The target, a mobile element protein from Methanosarcinaceae (possibly a single domain of it): MDDSKEYQLYLEALDEENSAWKRRTAVKRLSEFKTEESLYYLNELIVDRYCIVPDWLKTIAREYYVCLCLEFL

The starting binder, a nanobody: QVQLVESGGGSVQAGGSLRLSCAASGSDFIILAMGWYRQAPGKQRELVAAIASYGSTKYADFVKGRFTISRDNAKNTVYLQMNSLKPEDTAVYYCKALARRVDNPGRLYYYWGQGTQVTVSS

Predicted structure:
């Protein structure tokens, strides 16, 4: 079971009842954890296997994901 | 397990060009980013260029547009095109990869190649 702070931020980003500002902030904070789990959940937002993530949020997630990959290298 | 195989190193005159290749092989892995580091005698290993899985790149300041990193996603291979080479580019160039395994997607693994010598004569 995922009880991590990264998972909670991922859920905040997915929650369509949250404001755009809150969802965007959740993605930013997710990337700022700079953990292996951060990368995992950023990728889950981008893959969007159930087609429920809006394009504007996928774009934001991809930008953070790429930066984090290059930082980890 | 991922193996990185470098090729393309050698000796050239100043002003010349070389193209380095690094092929990643192995099973059950996904490459997230790859890049090139170099180490000259008596110096610390330093980043030269890196490329992420979606194609974004990063270059060290000393490259100044002389080198270009690219990737062939189908082959898990990255290339470093090095133009306008200078004697100070003489170093061992190392390929590095950041990967995750398919069966353990939450963990990151780092791999290094054994290095390829680049020598630039005056």
């Amino acid at each position: 079971m995922d009880d991590s702070k990264e998972y909670q931020l991922y859920l905040e980003a997915l929650d369509e009842e949250n404001s755009a500002w809150k969802r965007r902030t959740a993605v930013k904070r997710l990337s700022e954890f700079k953990t292996e789990e951060s990368l995992y959940y950023l990728n889950e937002l981008i893959v969007d296997r159930y087609c429920i993530v809006p394009d504007w949020l996928k774009t934001i997630a991809r930008e953070y994901y790429v930066c984090l990959c290059l930082e980890f290298l | 397990q991922v193996q990185l195989v470098e090729s393309g190193g050698g000796s050239v005159q100043a002003g010349g060009s070389l193209r380095l290749s690094c092929a990643a092989s192995g099973s059950d892995f996904i490459i997230l980013a790859m890049g090139w580091y170099r180490q000259a005698p008596g110096k610390q290993r330093e980043l030269v260029a890196a490329i992420a899985s979606y194609g974004s790149t990063k270059y060290a300041d000393f490259v100044k547009g002389r080198f270009t990193i690219s990737r062939d996603n189908a082959k898990n291979t990255v290339y470093l095109q090095m133009n306008s080479l200078k004697p100070e580019d003489t170093a061992v160039y190392y390929c590095k990869a950041l990967a995750r395994r398919v069966d353990n997607p939450g963990r990151l693994y780092y791999y290094w190649g054994q290095g390829t010598q680049v020598t630039v004569s005056s």

The site was largely helical, running from target E36 to I46 and from R62 to the last residue, L73. The nanobody's CDR2 lay against target I46, R62, Y65, V66 and L70, while CDR3 covered target E36, L39, Y40, C69 and F72. Binder A33, Y37 and K96 gathered around target L73. Residues are numbered sequentially along each chain, not by an antibody scheme. Every structure and binding outcome here was computed rather than measured.

## Round 1: A52D/R107G

The A52D/R107G variant's predicted affinity sank below that of the parent sequence, the best design up to that point. Binder A52 had rested against target L70, whereas aspartate met target V66, plausibly a poor setting for a charge. Glycine at binder position 107 lost the backbone hydrogen bond to target E36. Either mutation could have been responsible, and neither was kept.

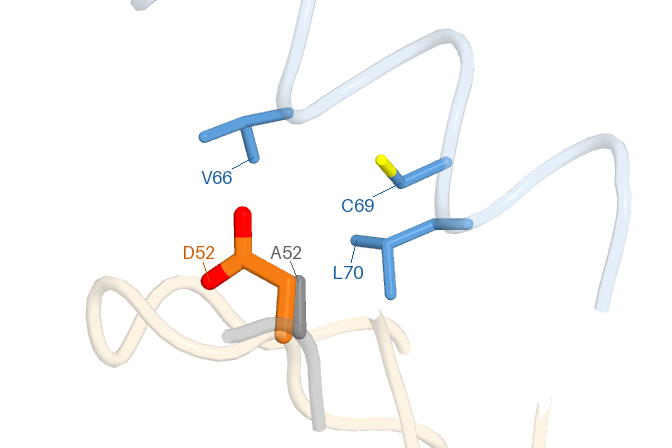
A52D beside target V66, C69 and L70, with the old side chain gray, the new one orange and target residues blue. Here and below, any dashes link polar atoms that lie close in one sampled model; the description keeps to bonds found in a majority of the models.

## Round 2: Y110G

Predicted binding by the Y110G variant resembled that of the parent sequence. Binder Y110 had leaned on target F72 and hydrogen-bonded to its backbone, while glycine made no lasting contact. Those interactions therefore appeared dispensable. With no gain, the parent sequence stood.

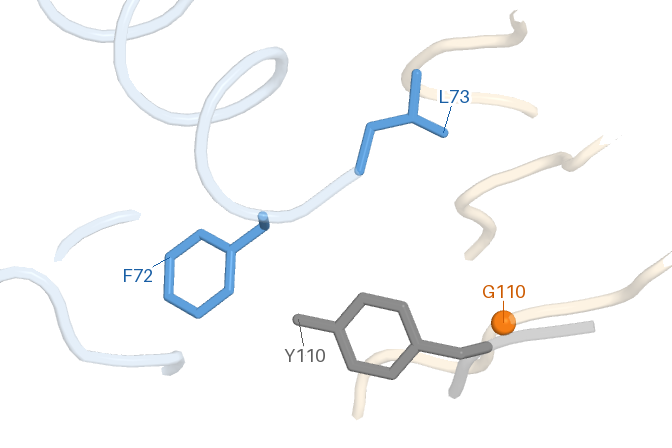
Y110G near target F72 and L73.

## Round 3: L32V/G106N

In modelled binding, the L32V/G106N variant was essentially unchanged. Both original residues had only grazed the target. Valine now met target C69, asparagine met target Y40, and binder R107 formed a salt bridge with target E36. Binder L98 lost its contact with target C69, however, so gains and losses may have cancelled. The pair was set aside.

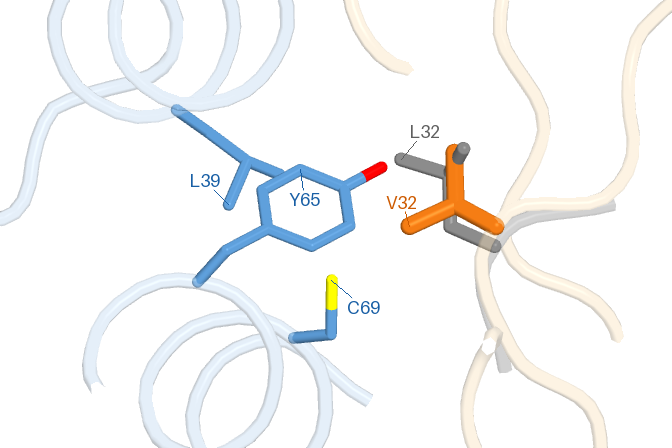
L32V with target L39, Y65 and C69.

## Round 4: S53P

The S53P variant's predicted affinity rose above that of the parent sequence. In CDR2, serine had scarcely reached target Y65, but proline nestled against both Y65 and C69. Its nonpolar ring probably suited these side chains better than a hydroxyl did, and it may also have stiffened the loop. Nearby, binder K58 gained contact with target L70 as binder S56 drew away from target V66. S53P was carried forward.

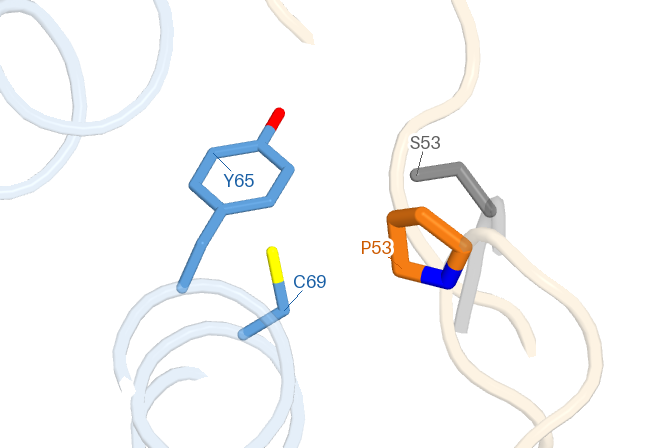
S53P beside target Y65 and C69.

## Round 5: A52N/Y110F

Computed binding by the A52N/Y110F variant trailed far behind that of the parent sequence, and the pair was dropped. The variant could not be placed reliably on the target, so its contacts offered no explanation. Because removing the Y110 side chain had been tolerated earlier, suspicion fell on asparagine, which was larger and more polar than the alanine facing target L70.

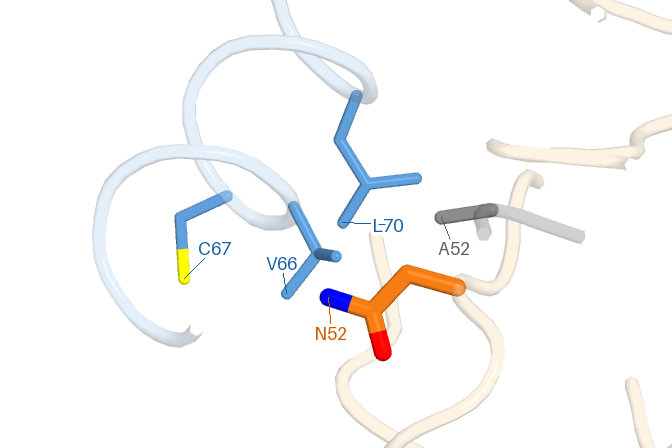
A52N with target V66, C67 and L70.

## Round 6: A52K

In predicted binding, the A52K variant was severely impaired. Again no dependable bound arrangement emerged, but this time a single mutation was responsible. A long, charged lysine probably could not be accommodated where alanine's methyl group had met target L70. Alanine was retained.

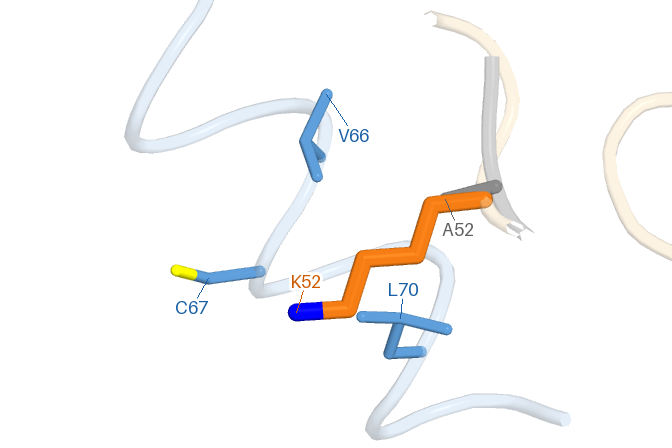
A52K, laid onto the parent sequence's pose, near target V66, C67 and L70.

## Round 7: A50G/Y54R

The A50G/Y54R variant's expected affinity fell below that of the parent sequence. Binder Y54 had lain against target R62 and Y65, and arginine instead brought a positive charge close to R62, a likely source of repulsion. Binder P53 lost its contacts with target Y65 and C69, and binder Y110 its packing against target F72, although binder L32 reached C69. Binder position 50 stayed marginal, but a cost from glycine could not be excluded. Both mutations were discarded.

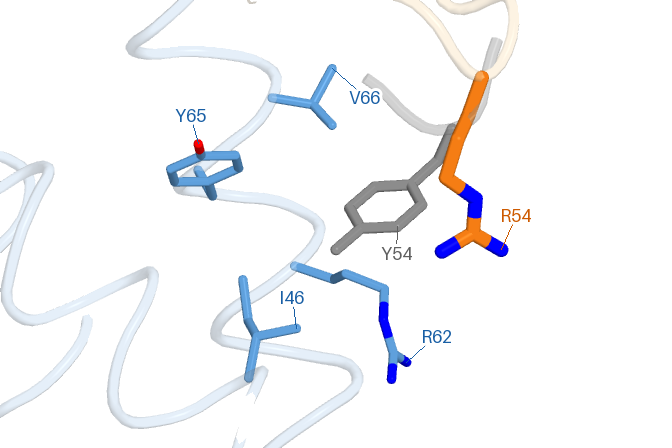
Y54R among target I46, R62, Y65 and V66.

## Round 8: A52V/G106E

Modelled binding by the A52V/G106E variant lagged behind that of the parent sequence. Valine kept the contact with target L70 and added V66, while binder E106 and R100 both met target Y40. These added contacts did not explain the decline. Branched valine may have crowded its site, or glutamate may have been unwelcome near target E36 and E37. Neither was retained.

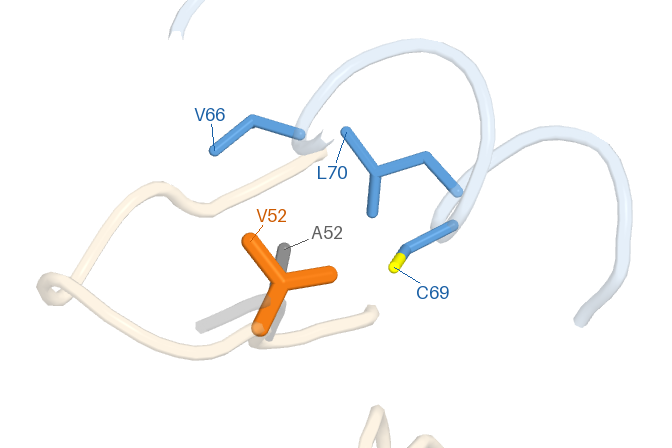
A52V beside target V66, C69 and L70.

## Round 9: K96E/L108H

The K96E/L108H variant was greatly impaired in computed binding, with no trustworthy placement on the target. Binder K96 had touched target L73 and hydrogen-bonded to its backbone, a bond that a glutamate side chain could not donate. Binder L108 had fitted against target E36, L39 and F72, a partly hydrophobic patch that might suit histidine less well. The two effects could not be separated, and both mutations were rejected.

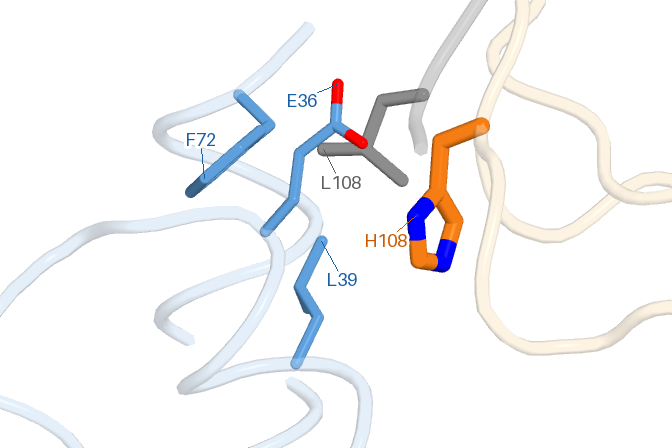
L108H with target E36, L39 and F72.

## Round 10: A33G/R107K

The A33G/R107K variant's predicted affinity dropped below that of the parent sequence. Without its methyl group, binder residue 33 only brushed target L73, while lysine at 107 stayed as loosely associated with target E36 as arginine had been. Binder Y110 also lost its hydrogen bond to target F72. New contacts from binder A50, Y54 and K58 apparently did not compensate. The missing methyl group was a plausible, though unisolated, cause, and the pair was dropped.

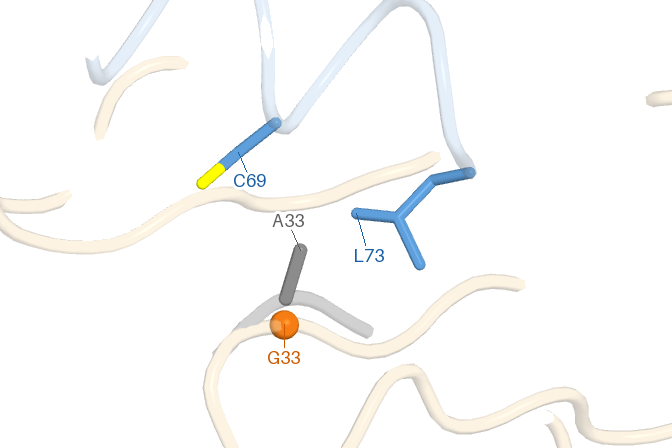
A33G near target C69 and L73.

## Round 11: A97L/Y110H

Expected binding by the A97L/Y110H variant was similar to that of the parent sequence. Binder position 97 hardly engaged target L73 with either side chain. Histidine gave up tyrosine's hydrogen bond and close contact with target F72, and binder K58 left target L70. As in round 2, the tyrosine seemed to contribute little. The parent sequence remained in place.

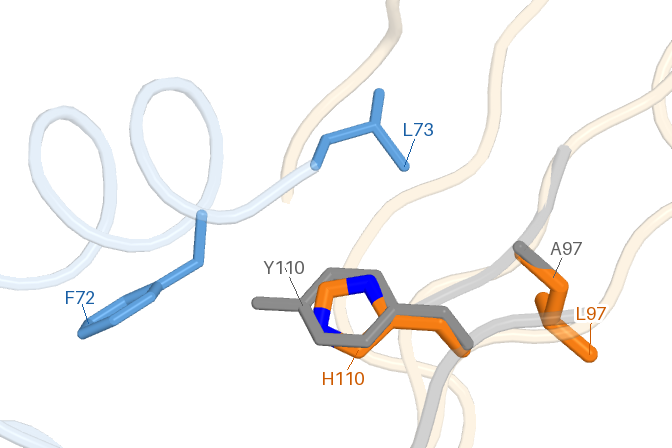
A97L/Y110H with target F72 and L73.

## Round 12: G106R/L108I

In predicted binding, the G106R/L108I variant was improved. Glycine in CDR3 had merely skirted target E36 and Y40. Arginine lay along target Y40, hydrogen-bonded to Y41 and formed a salt bridge with D2, chemistry well matched to an aromatic surface with acidic neighbours. Isoleucine preserved leucine's contacts with target E36, L39 and F72, and its backbone gained a hydrogen bond to E36. Binder Y54 lost contact with target Y65. Arginine seemed the likelier contributor, but it was not tested alone, and both mutations were carried forward.

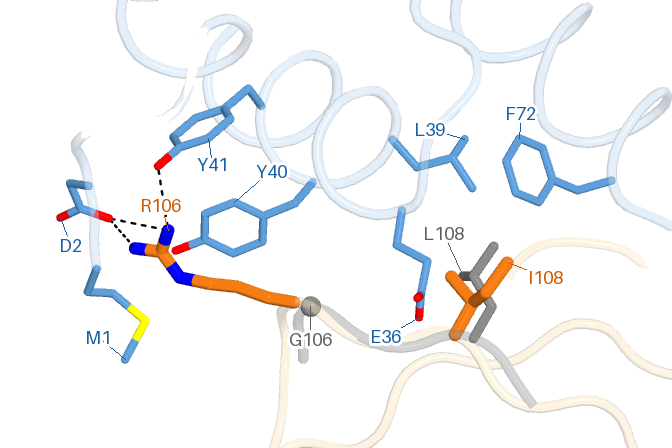
G106R/L108I among target D2, E36, L39, Y40, Y41 and F72.

## Round 13: M34A/R100Y

The M34A/R100Y variant's computed affinity sank below that of the parent sequence. Before and after, binder residue 34 only grazed target L73, and residue 100 stayed on the fringe near target N43. Elsewhere, binder L32 and A33 gained contact with target C69, but CDR3 lost the R107 salt bridge to target E36, along with I108's packing and Y110's hydrogen bond at target F72. The effect may have been indirect, since position 34 usually points into a nanobody's core and helps support its loops. Neither mutation was kept.

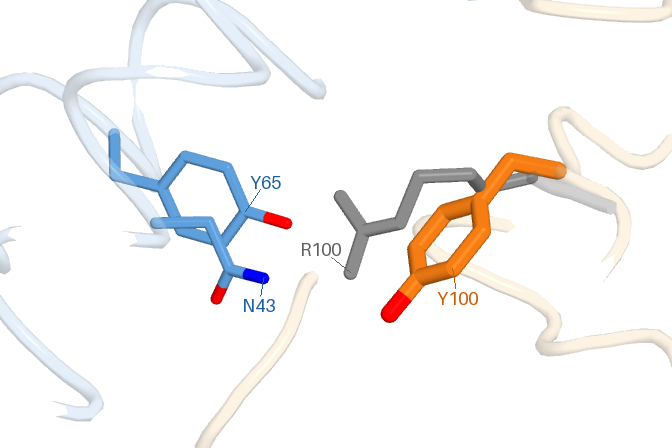
R100Y near target N43 and Y65.

## Round 14: A33W

Predicted binding by the A33W variant fell far short of that of the parent sequence. Alanine in CDR1 had sat directly against target L73, and with tryptophan no credible complex was obtained. The bulky indole probably occupied space that the target's leucine needed. Alanine stayed.

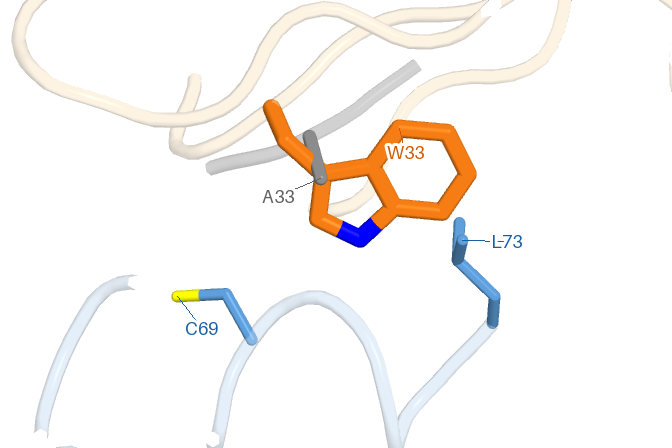
A33W with target C69 and L73.

## Round 15: R100K/Y110T

The R100K/Y110T variant was improved in modelled binding. Arginine had lightly touched target N43 and Y65, and lysine brushed only N43. Threonine surrendered tyrosine's hydrogen bond and close contact with target F72. The contacts thus did not account for the gain, and neither mutation could be credited alone. Both entered the parent sequence.

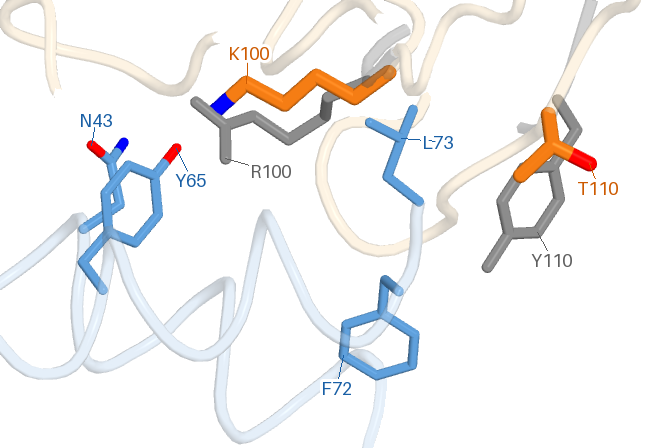
R100K/Y110T with target N43, Y65, F72 and L73.

## Round 16: R101Y/I108L

The R101Y/I108L variant's predicted affinity stayed about level with that of the parent sequence. Binder position 101 made no persistent target contact as either residue. Leucine at 108 reproduced isoleucine's fit against target E36, L39 and F72, including the backbone hydrogen bond to E36, as might be expected of two similar hydrophobic side chains. The pair was not adopted.

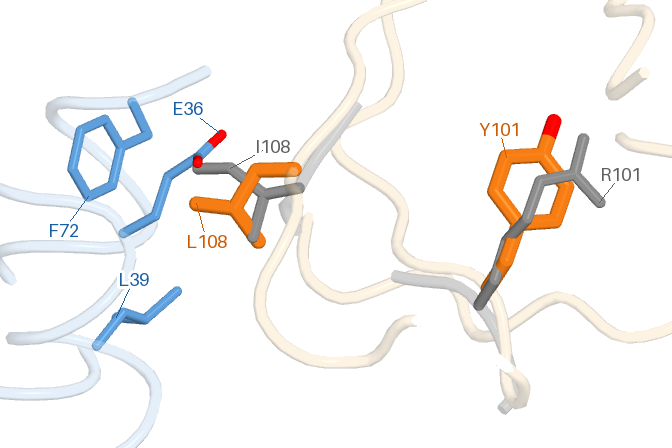
R101Y/I108L with target E36, L39 and F72.

## Round 17: S56V/I108L

Computed binding by the S56V/I108L variant resembled that of the parent sequence. Valine settled against target V66, which serine had hardly reached, and binder Y54 also gained contact there. Leucine again matched isoleucine's interactions. Covering more of this hydrophobic spot brought no evident benefit, and the parent sequence was retained.

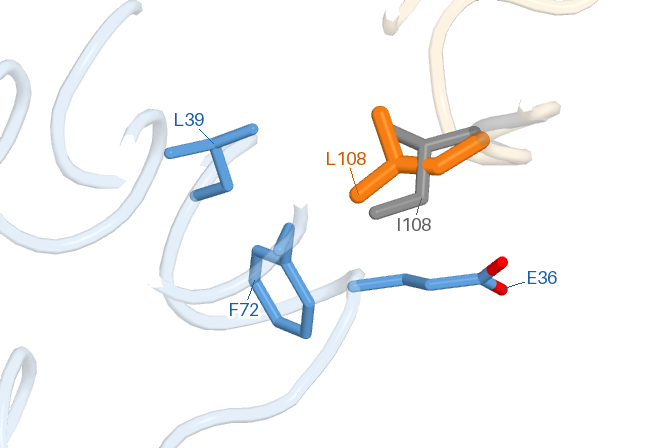
I108L beside target E36, L39 and F72.

## Round 18: L32Y/A50K

In expected binding, the L32Y/A50K variant was sharply impaired. Both positions had been peripheral. Tyrosine now pressed against target L39, Y65 and C69, while lysine met target L70 and L73 and hydrogen-bonded to the L70 backbone. Meanwhile, binder P105 lost target Y40, and binder R106 lost a salt bridge that it made to target E37 in the parent sequence. The added bulk may have shifted CDR3, or burying lysine beside two leucines may have been costly. Both mutations were discarded.

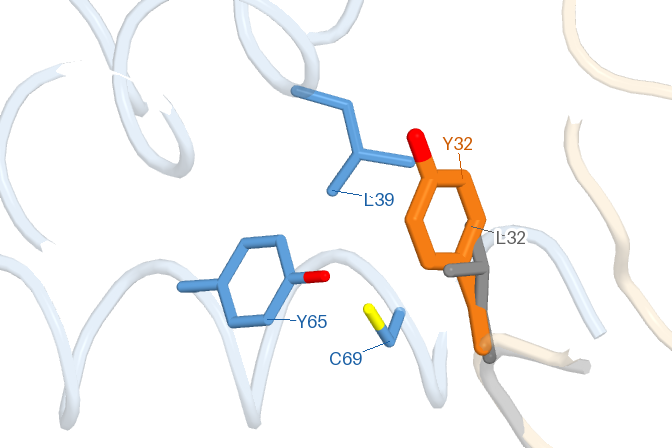
L32Y among target L39, Y65 and C69.

## Round 19: D28G/I108L

The D28G/I108L variant's modelled affinity remained close to that of the parent sequence, and the pair was not kept. Binder position 28 in CDR1 had no stable contact before or after, and leucine at 108 preserved the interactions with target E36, L39 and F72. This repeated tolerance of leucine strengthened the inference that G106R had supplied the gain in round 12.

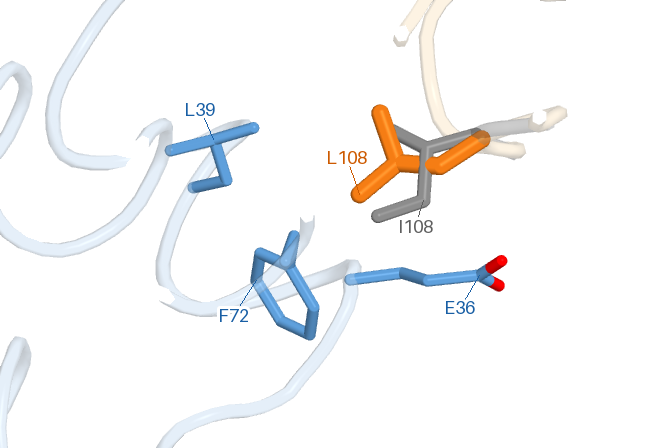
I108L with target E36, L39 and F72.

## The resulting design

The best design came from round 15 and carried S53P/R100K/G106R/L108I/Y110T. Its predicted binding was far better than that of the starting nanobody, and its interface was modelled with confidence.

Its sequence: QVQLVESGGGSVQAGGSLRLSCAASGSDFIILAMGWYRQAPGKQRELVAAIAPYGSTKYADFVKGRFTISRDNAKNTVYLQMNSLKPEDTAVYYCKALAKRVDNPRRIYTYWGQGTQVTVSS

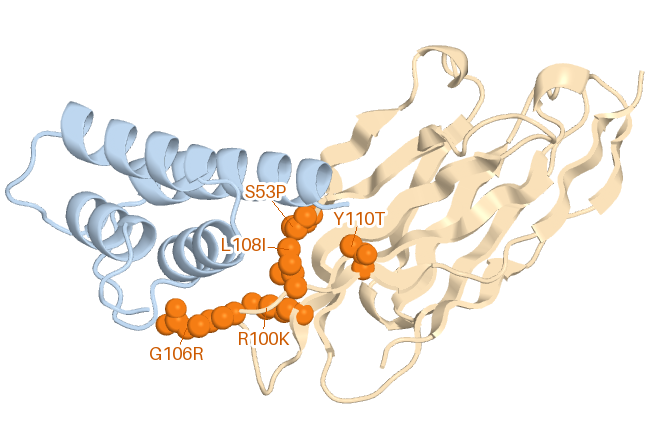
The whole final complex, with the target pale blue, the binder pale orange and side chains that differ from the start as orange spheres.

The predictions favored a close fit around the target's last helix and terminal leucine. Alanine suited binder positions 33 and 52, facing target L73 and L70, and proline at 53 suited target Y65 and C69. Binder Y37 and K96 supplied hydrogen bonds to the backbone of target L73, binder L98 covered target C69 and F72, and an uncharged aromatic residue, binder Y54, lay against target R62.

Along the target's acidic and aromatic stretch, the predictions favored positive charge beside hydrophobic packing. In the final model, binder R106 engaged target E37, Y40 and Y41, binder R107 paired with target E36, and binder P105 rested on target Y40. Either isoleucine or leucine served at binder position 108, against target L39 and F72, and position 110 did not need an aromatic ring.

The clearest things to avoid were a bulky residue at binder position 33 and lysine at 52, where every variant that replaced alanine fared worse. Paired mutations also cautioned, less directly, against glycine at 33, positive charge at 54, charge reversal at 96 together with histidine at 108, and added bulk at 32 and 50. Extra contacts alone did not reliably improve predicted binding.